Side-chain changes in an antibody against the ribonuclease 3 DRBM domain

The target is the DRBM domain of ribonuclease 3 from Syntrophobacter fumaroxidans: DYKTQLQELTQARYKLTPVYVLDREEGPDHDKTFHMNVVLEGQVLAGGSGKSKKDAQQAAAEKALQIIAA

The starting binder is an antibody Fv: VH: QVQLVQSGAEVKKPGASVKVSCKASGYTFTSGAMHWVRQAPGQGLEWIGYILPILNVTYYNQKFKNRVTMTRDTSTSTAYMELSRLRSEDTAVYYCAREYNVEGRFISYFDIWGQGTTLTVSS VL: DIQMTQSPSSLSASVGDRVTITCKASQSLSKRGDNLLNWYQQKPGKAPKLLIYAASSLQSGVPSRFSGSGSGTDFTLTISPVQAEDFATYYCQQDRILPVTFGAGTKLELK

The two are predicted to dock like this:
Amino acid sequence: DYKTQLQELTQARYKLTPVYVLDREEGPDHDKTFHMNVVLEGQVLAGGSGKSKKDAQQAAAEKALQIIAA
Amino acid sequence: QVQLVQSGAEVKKPGASVKVSCKASGYTFTSGAMHWVRQAPGQGLEWIGYILPILNVTYYNQKFKNRVTMTRDTSTSTAYMELSRLRSEDTAVYYCAREYNVEGRFISYFDIWGQGTTLTVSS
Amino acid sequence: DIQMTQSPSSLSASVGDRVTITCKASQSLSKRGDNLLNWYQQKPGKAPKLLIYAASSLQSGVPSRFSGSGSGTDFTLTISPVQAEDFATYYCQQDRILPVTFGAGTKLELK
Repeated sequence: DYKTQLQELTQARYKLTPVYVLDREEGPDHDKTFHMNVVLEGQVLAGGSGKSKKDAQQAAAEKALQIIAA
Repeated sequence: QVQLVQSGAEVKKPGASVKVSCKASGYTFTSGAMHWVRQAPGQGLEWIGYILPILNVTYYNQKFKNRVTMTRDTSTSTAYMELSRLRSEDTAVYYCAREYNVEGRFISYFDIWGQGTTLTVSS
Repeated sequence: DIQMTQSPSSLSASVGDRVTITCKASQSLSKRGDNLLNWYQQKPGKAPKLLIYAASSLQSGVPSRFSGSGSGTDFTLTISPVQAEDFATYYCQQDRILPVTFGAGTKLELK
């Protein structure tokens, strides 16, 4: 899973652990979309969205991995 | 071939600032962290911090946190370290060092070092 | 922070001798089976040069007379036999946590 991969990479390369921060929620109570940012040492690396906070975190982590791998 | 070439020697007065450059060549500058280490005359090695060029993320030794700024220019493959409010105790040789990371492991080390930049801080 | 205690601070040796330098960490440097300890050589006026990484792995281009051993908190650099070009200062460095820390150095001098 992408959160675990990102944590492993950032800990191995940089000795840092990513933190996930809620950016916003939108939509009706029964069909909310969550927007999460992944942050490393105070800097936002990427954002992601999903129908749960967990899904949004995974999307953010995937994008962060693509940036680091680039 | 991989090398790090640093800017020349500096002489500064207490209270001034210095900015040291470190130009990388022969490898992908954004592939790993660039560290800065200093060595006062006759003393050991002291780690200052690092910058992650791809992410522009920095981490500083707490000793220097309020006085050091690390930056980079990816278009010229150059890292910079600025130290402000200089004191005589900042007299040292300042090195940049490339961190190499073993893929899939937690192992890393400084495999390539710059030649060093001598800073003298005196009144 | 992890303190690195290196001993001795200096020693004298002749060409052909076997020398041993020790490095002790204030906490374990082990992570997932790897011991995150590096050794560097530094000659006057020059940048440090990597010799050993991960406690015992020899860096490419480094002579096999250099070897590293140890685990957890206790580590050793051995030079056998000492050659004329080996008179230098040696530093251990932990790679386990931030901030990066080095031992105070061991100066190897010609007897």

The site on the target includes a helical stretch carrying Glu8, Gln11, Ala12, Arg13 and Tyr14, followed by the loop residues Lys15 and Leu16. It extends over the strand residues Leu40, Gln43 and Leu45 and the loop residue Glu41, and reaches Ile67 and Ile68 in another helix, with Ala70 just beyond.

Antibody residues are labelled heavy or light, and numbering runs sequentially along each chain. All structures and binding effects described here are computed predictions, and none has been measured. Each trial alters the best design so far, called the incumbent, and is compared with it.

1. Tryptophan in place of light Arg96, in CDR-L3, leaves predicted binding about the same. Both side chains only graze target Lys15, which may be why swapping a positive charge for a large ring matters so little. A salt bridge appears between heavy Glu99 and target Lys15 without evident benefit, and the starting design remains the incumbent.

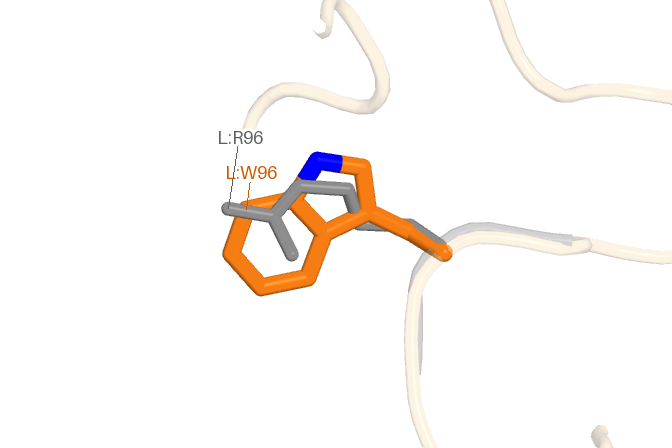
Tryptophan in place of light Arg96, with the old side chain gray and the new one orange; target residues, blue in close-ups, are too distant to be drawn here. The close-ups each come from a single predicted structure, whose polar contacts are dashed; some don't hold up in repeat predictions, and the text doesn't count them.

2. Proline in place of heavy Ala33, in CDR-H1, brings a predicted gain. Alanine has no steady contact with the target, whereas the proline ring rests against target Tyr14. Proline often pairs well with aromatic rings, and this added nonpolar contact is a likely source of the gain. Elsewhere, heavy Val57 now meets target Glu41, and heavy Asn101 forms a hydrogen bond to the backbone of target Ala12. This variant becomes the incumbent.

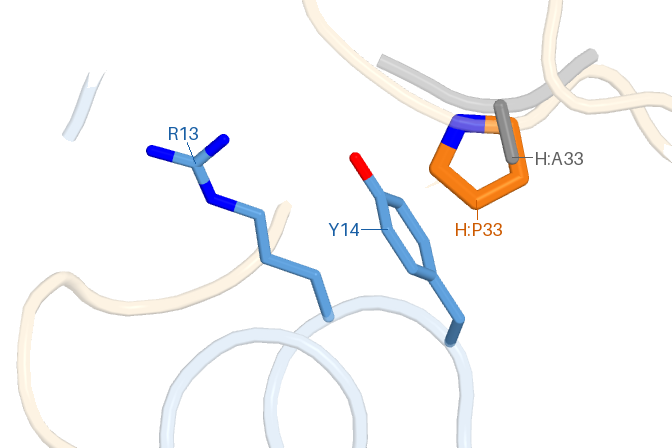
Proline in place of heavy Ala33, with target Arg13 and Tyr14.

3. With serine in place of heavy Phe106, in CDR-H3, the modelled interface holds roughly level. Phenylalanine lies against Gln11 and Ala12 on the target helix, while the small serine scarcely reaches Ala12. Heavy Ile54 also parts from target Ile68, and heavy Val57 from target Glu41. A new hydrogen bond from the backbone of heavy Ser31 to target Arg13 may offer some compensation. The incumbent keeps its phenylalanine.

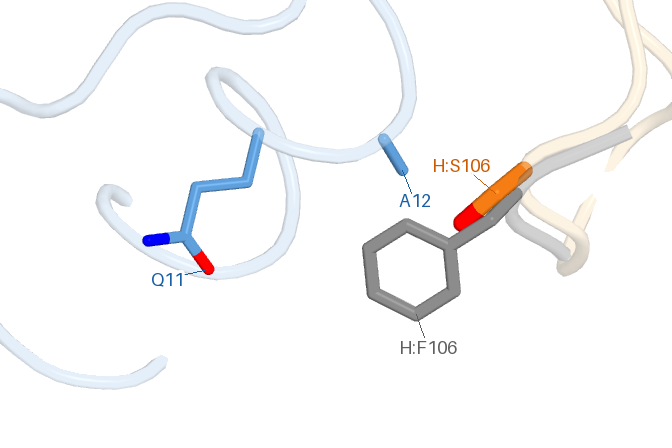
Serine in place of heavy Phe106, beside target Gln11 and Ala12.

4. Isoleucine in place of heavy Tyr50, in CDR-H2, together with lysine in place of light Arg96, gives a predicted loss. The tyrosine sits against target Tyr14 and hydrogen-bonds to its backbone. Isoleucine is shorter, has no hydroxyl and makes only marginal contact. Light Lys96, like the arginine, merely brushes target Lys15. Heavy Glu99 and Ser108 gain polar contacts with that target lysine, heavy Val57 shifts from target Glu41 to Leu40, and heavy Ile54 leaves target Ile68. Losing the tyrosine is a plausible cause, but the paired changes cannot be separated. Neither is kept.

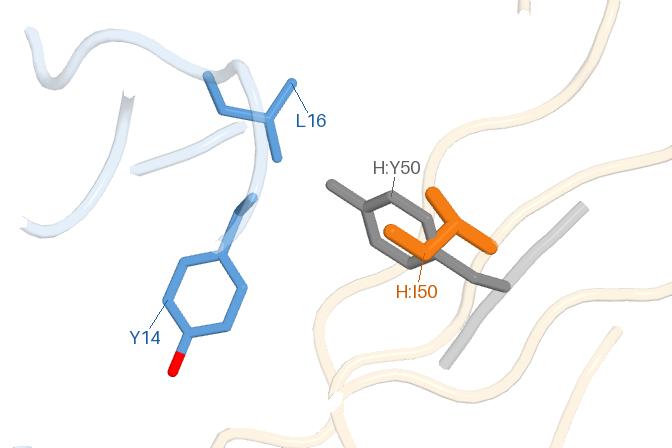
Isoleucine in place of heavy Tyr50, with target Tyr14 and Leu16.

5. Alanine in place of heavy Val57, in CDR-H2, makes the modelled interface deteriorate. Valine's branched side chain fits against target Glu41 and Gln43, but alanine retains only a faint contact with Gln43. Nearby heavy Leu55 also loses touch with target Ile68. Even polar residues offer carbon surfaces for packing, and alanine is probably too short to use them. Valine stays.

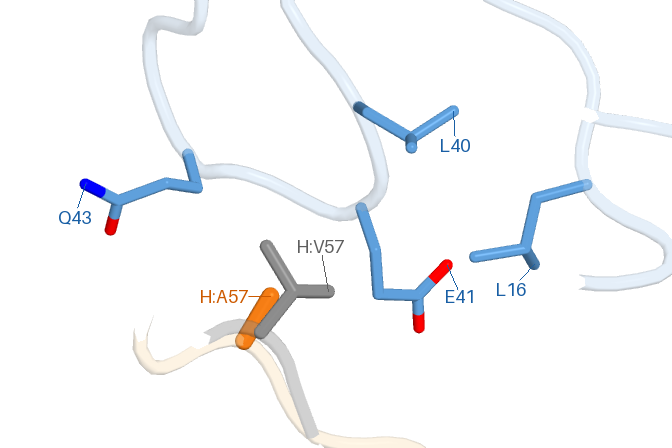
Alanine in place of heavy Val57, among target Leu16, Leu40, Glu41 and Gln43.

6. Proline in place of heavy Ser108, in CDR-H3, causes a large predicted loss. In the incumbent, the serine only skims target Ala12 and Lys15. The variant cannot be placed on the target with confidence, so it offers no contacts to interpret. Proline restricts the backbone and removes its amide hydrogen, which could distort the loop. The change is dropped.

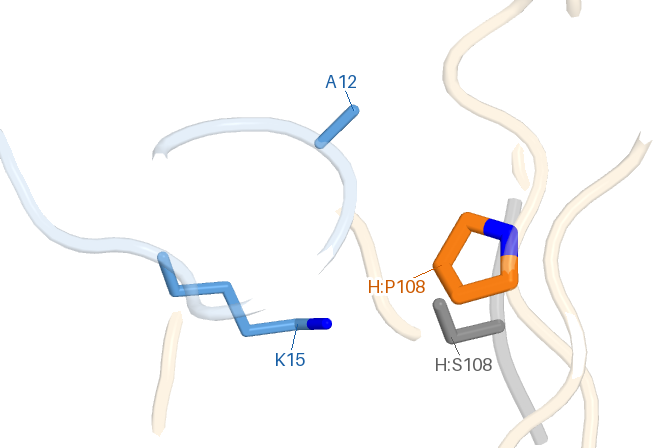
Proline in place of heavy Ser108, with target Ala12 and Lys15.

7. Arginine in place of heavy Asn101, in CDR-H3, results in a predicted loss. Asparagine lies against target Arg13 and hydrogen-bonds to the backbone of target Ala12. Arginine keeps the packing, but gives up the bond and brings its positive charge close to that of Arg13. Repulsion and the missing bond probably both contribute. Heavy Ile54 also loses target Ile68, and heavy Phe106 loses target Gln11. Asparagine is retained.

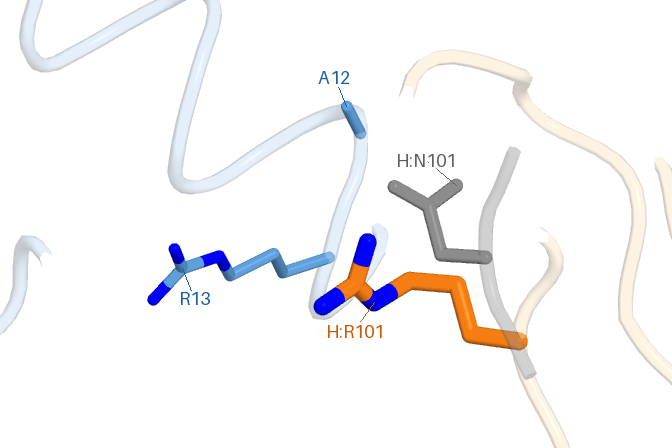
Arginine in place of heavy Asn101, next to target Ala12 and Arg13.

8. Leucine in place of heavy Arg105, in CDR-H3, makes no appreciable difference to predicted binding. Either residue has only glancing contact with target Ala12, suggesting that this position contributes little directly. Heavy Leu55 picks up a contact with target Tyr14, but the incumbent stands.

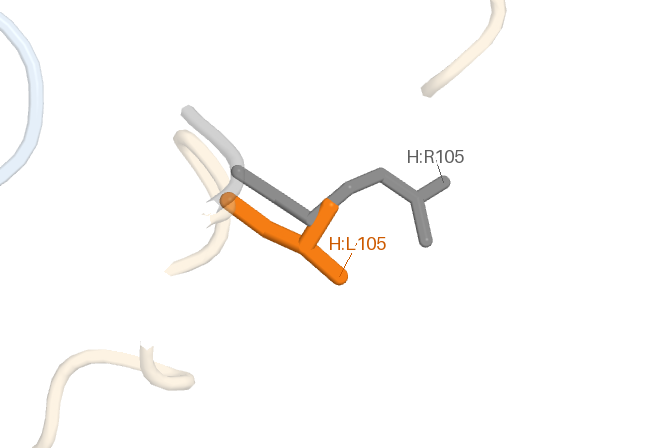
Leucine in place of heavy Arg105, with no target residue near enough to draw.

9. With arginine in place of heavy Ile54, in CDR-H2, and glutamine in place of light Ile97, in CDR-L3, the modelled interface improves. Arginine preserves the contact with target Ile68 and extends to target Ala70, resting against it and hydrogen-bonding to its backbone. A long carbon stem with a polar tip seems suited to this helix end. Light Gln97, like the isoleucine, hardly engages target Lys15. In addition, heavy Leu55 meets target Tyr14 and heavy Ser108 hydrogen-bonds to target Lys15. This trial alone cannot divide the credit, and both changes are carried forward.

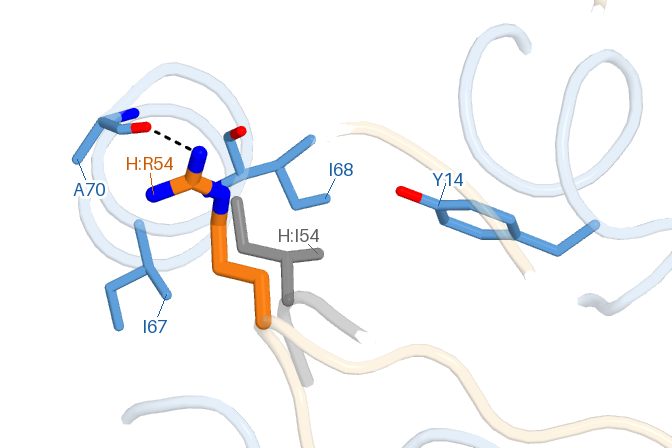
Arginine in place of heavy Ile54, with target Tyr14, Ile67, Ile68 and Ala70.

10. Aspartate in place of heavy Glu99, in CDR-H3, yields a predicted gain. Glutamate just brushes target Arg13, and the shorter aspartate keeps the negative charge with no steady target contact. Heavy Tyr50 gains packing against target Tyr14, while heavy Ser108 loses its hydrogen bond to target Lys15. These contacts do not clearly explain the result, which may be an indirect effect on loop shape. The aspartate joins the incumbent.

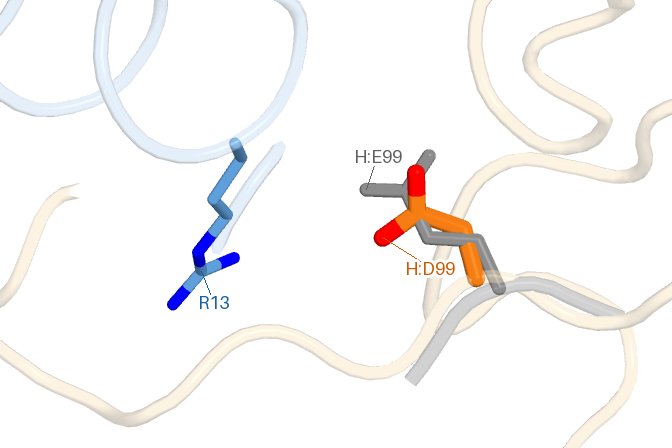
Aspartate in place of heavy Glu99, with target Arg13.

11. With tryptophan in place of heavy Val57, the modelled interface deteriorates sharply. Valine here contacts target Gln43, whereas tryptophan spreads over Leu40, Gln43 and Leu45 and hydrogen-bonds to Gln43. Light Lys31 also gains a hydrogen bond to target Gln11. However, heavy Leu55 loses target Tyr14 and Leu45. The bulky ring apparently crowds out its neighbour, a reminder to judge new contacts alongside those they displace. The incumbent keeps valine.

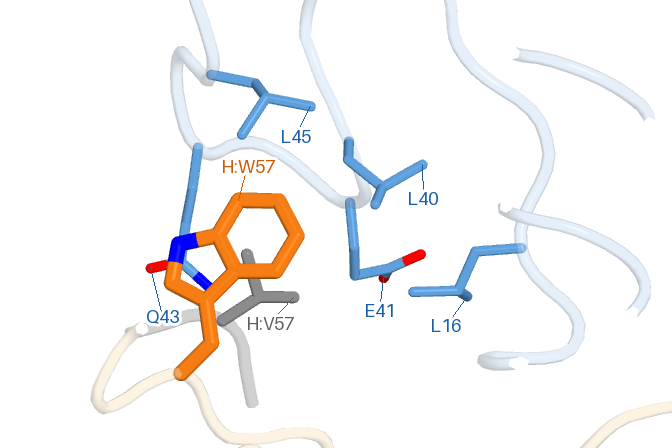
Tryptophan in place of heavy Val57, among target Leu16, Leu40, Glu41, Gln43 and Leu45.

12. Leucine in place of heavy Phe106 leads to a predicted loss. Leucine still lies against target Ala12 but no longer against Gln11. The backbone of heavy Ser31 gains a hydrogen bond to target Arg13, and heavy Asn101 loses its bond to the backbone of target Ala12. Since serine was tolerated here, albeit in an earlier incumbent, reduced packing alone is a poor explanation. Disturbance of the heavy Asn101 bond, which serine spared, fits both trials better. Phenylalanine stays.

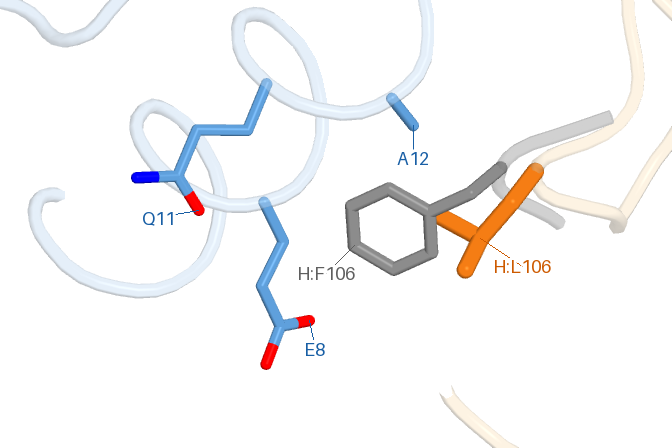
Leucine in place of heavy Phe106, with target Glu8, Gln11 and Ala12.

13. Alanine in place of light Asp95, in CDR-L3, produces a large predicted loss. Aspartate forms a salt bridge with target Lys15, which the uncharged alanine scarcely touches. The likely cost is a positive charge left at the interface without its partner. Heavy Arg54 also comes away from target Ile68, and heavy Leu55 from target Tyr14. Aspartate is retained.

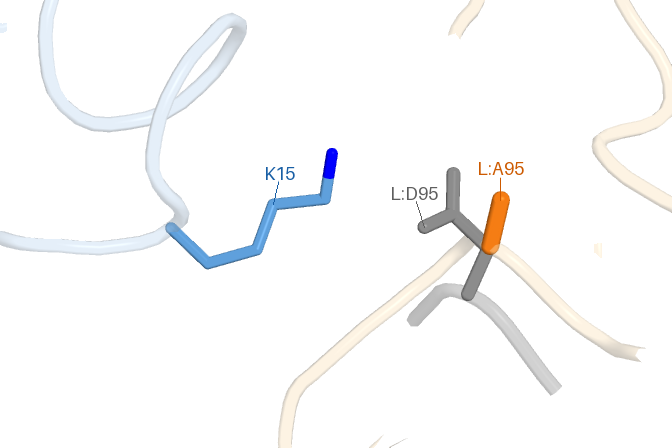
Alanine in place of light Asp95, beside target Lys15.

14. Isoleucine in place of heavy Arg54 restores the starting residue, and the modelled interface deteriorates. Arginine spans target Ile68 and Ala70, while isoleucine sits against Ile67 and Ile68. Heavy Leu55 gains a backbone hydrogen bond to target Gln43 but loses target Tyr14. Because light Gln97 stays put, this trial isolates a benefit from the arginine, perhaps through its longer reach or its influence on heavy Leu55. Arginine remains in the incumbent.

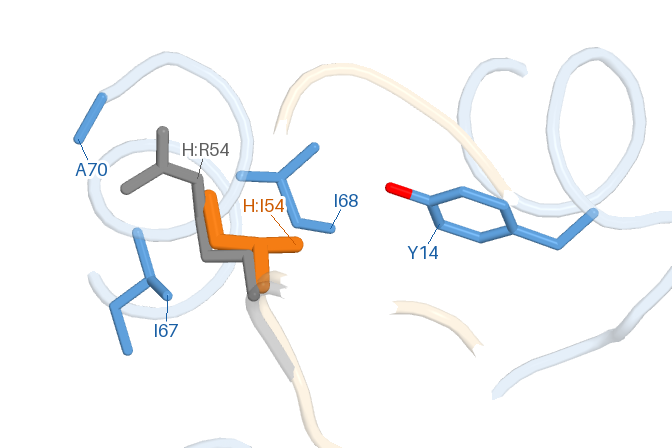
Isoleucine in place of heavy Arg54, with target Tyr14, Ile67, Ile68 and Ala70.

15. Threonine in place of heavy Leu55, in CDR-H2, brings a steep predicted loss. Leucine bridges target Tyr14, Leu45 and Ile68, a hydrophobic patch where helices and strand meet. Threonine reaches only Leu45. Being shorter and more polar, it probably leaves the patch poorly covered. The change is not kept.

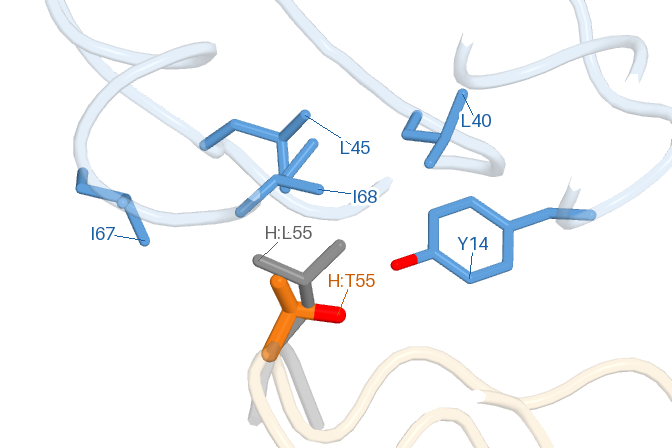
Threonine in place of heavy Leu55, among target Tyr14, Leu40, Leu45, Ile67 and Ile68.

16. Phenylalanine in place of heavy Leu55 is roughly neutral for predicted binding. The ring keeps target Leu45 and Ile68 and exchanges Tyr14 for Ile67, while heavy Arg54 loses target Ala70. Set beside the threonine result, this suggests that the patch needs nonpolar bulk but allows some freedom of shape. The incumbent keeps leucine.

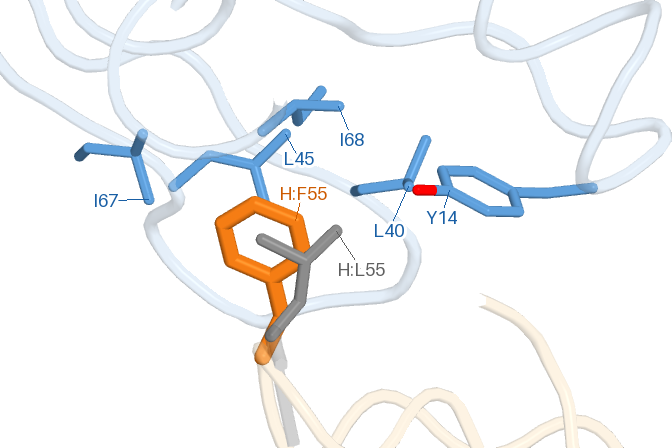
Phenylalanine in place of heavy Leu55, among target Tyr14, Leu40, Leu45, Ile67 and Ile68.

17. With glycine in place of light Leu98, in CDR-L3, the modelled interface deteriorates greatly. Leucine lies against target Lys15, and glycine all but loses that contact. Lysine has a long carbon stem beneath its charge, and leaving it uncovered may be costly. Glycine could also loosen the loop. Leucine stays.

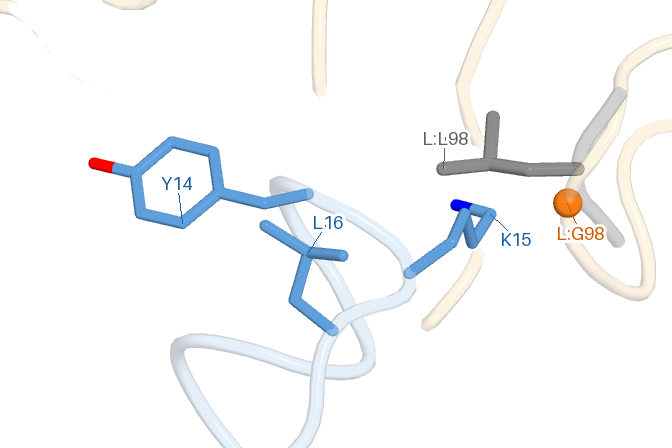
Glycine in place of light Leu98, with target Tyr14, Lys15 and Leu16.

The best design overall is the incumbent established in trial 10: VH: QVQLVQSGAEVKKPGASVKVSCKASGYTFTSGPMHWVRQAPGQGLEWIGYILPRLNVTYYNQKFKNRVTMTRDTSTSTAYMELSRLRSEDTAVYYCARDYNVEGRFISYFDIWGQGTTLTVSS VL: DIQMTQSPSSLSASVGDRVTITCKASQSLSKRGDNLLNWYQQKPGKAPKLLIYAASSLQSGVPSRFSGSGSGTDFTLTISPVQAEDFATYYCQQDRQLPVTFGAGTKLELK

It carries heavy Pro33, Arg54 and Asp99 along with light Gln97, and shows a large predicted gain over the start, with a confidently modelled interface.

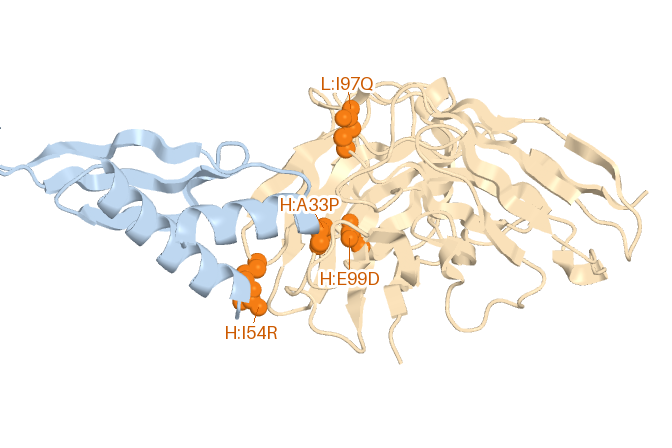
The final complex, with the target pale blue, the binder pale orange and the side chains that differ from the start as orange spheres.

Against this target, the predictions favor a binder that engages both the charge and the stem of target Lys15, using an acid at light 95 and a nonpolar side chain at light 98. They also favor a sizeable hydrophobic residue at heavy 55, either leucine or phenylalanine, over target Leu45 and Ile68. Beside it, heavy 57 does best with the moderate size of valine, and heavy 54 with the reach of arginine.

Around target Tyr14, the predictions favor proline at heavy 33 and probably tyrosine at heavy 50, though the latter was changed only as part of a pair. In CDR-H3, they prefer a neutral hydrogen-bonding asparagine at heavy 101 and, for unclear reasons, the shorter acid at heavy 99. Heavy 106 accepts phenylalanine or serine. Heavy Leu52 against target Tyr14, heavy Tyr59 against target Leu16 and Glu41, and the salt bridge from light Arg32 to target Glu8 complete the interface, but their importance is untested, as is the separate effect of light Gln97.

The predictions argue against stripping the side chains from light 95 or 98, placing a small polar residue at heavy 55, or making heavy 57 much smaller or larger. They also disfavor a positive charge at heavy 101 beside target Arg13, leucine at heavy 106 and proline at heavy 108.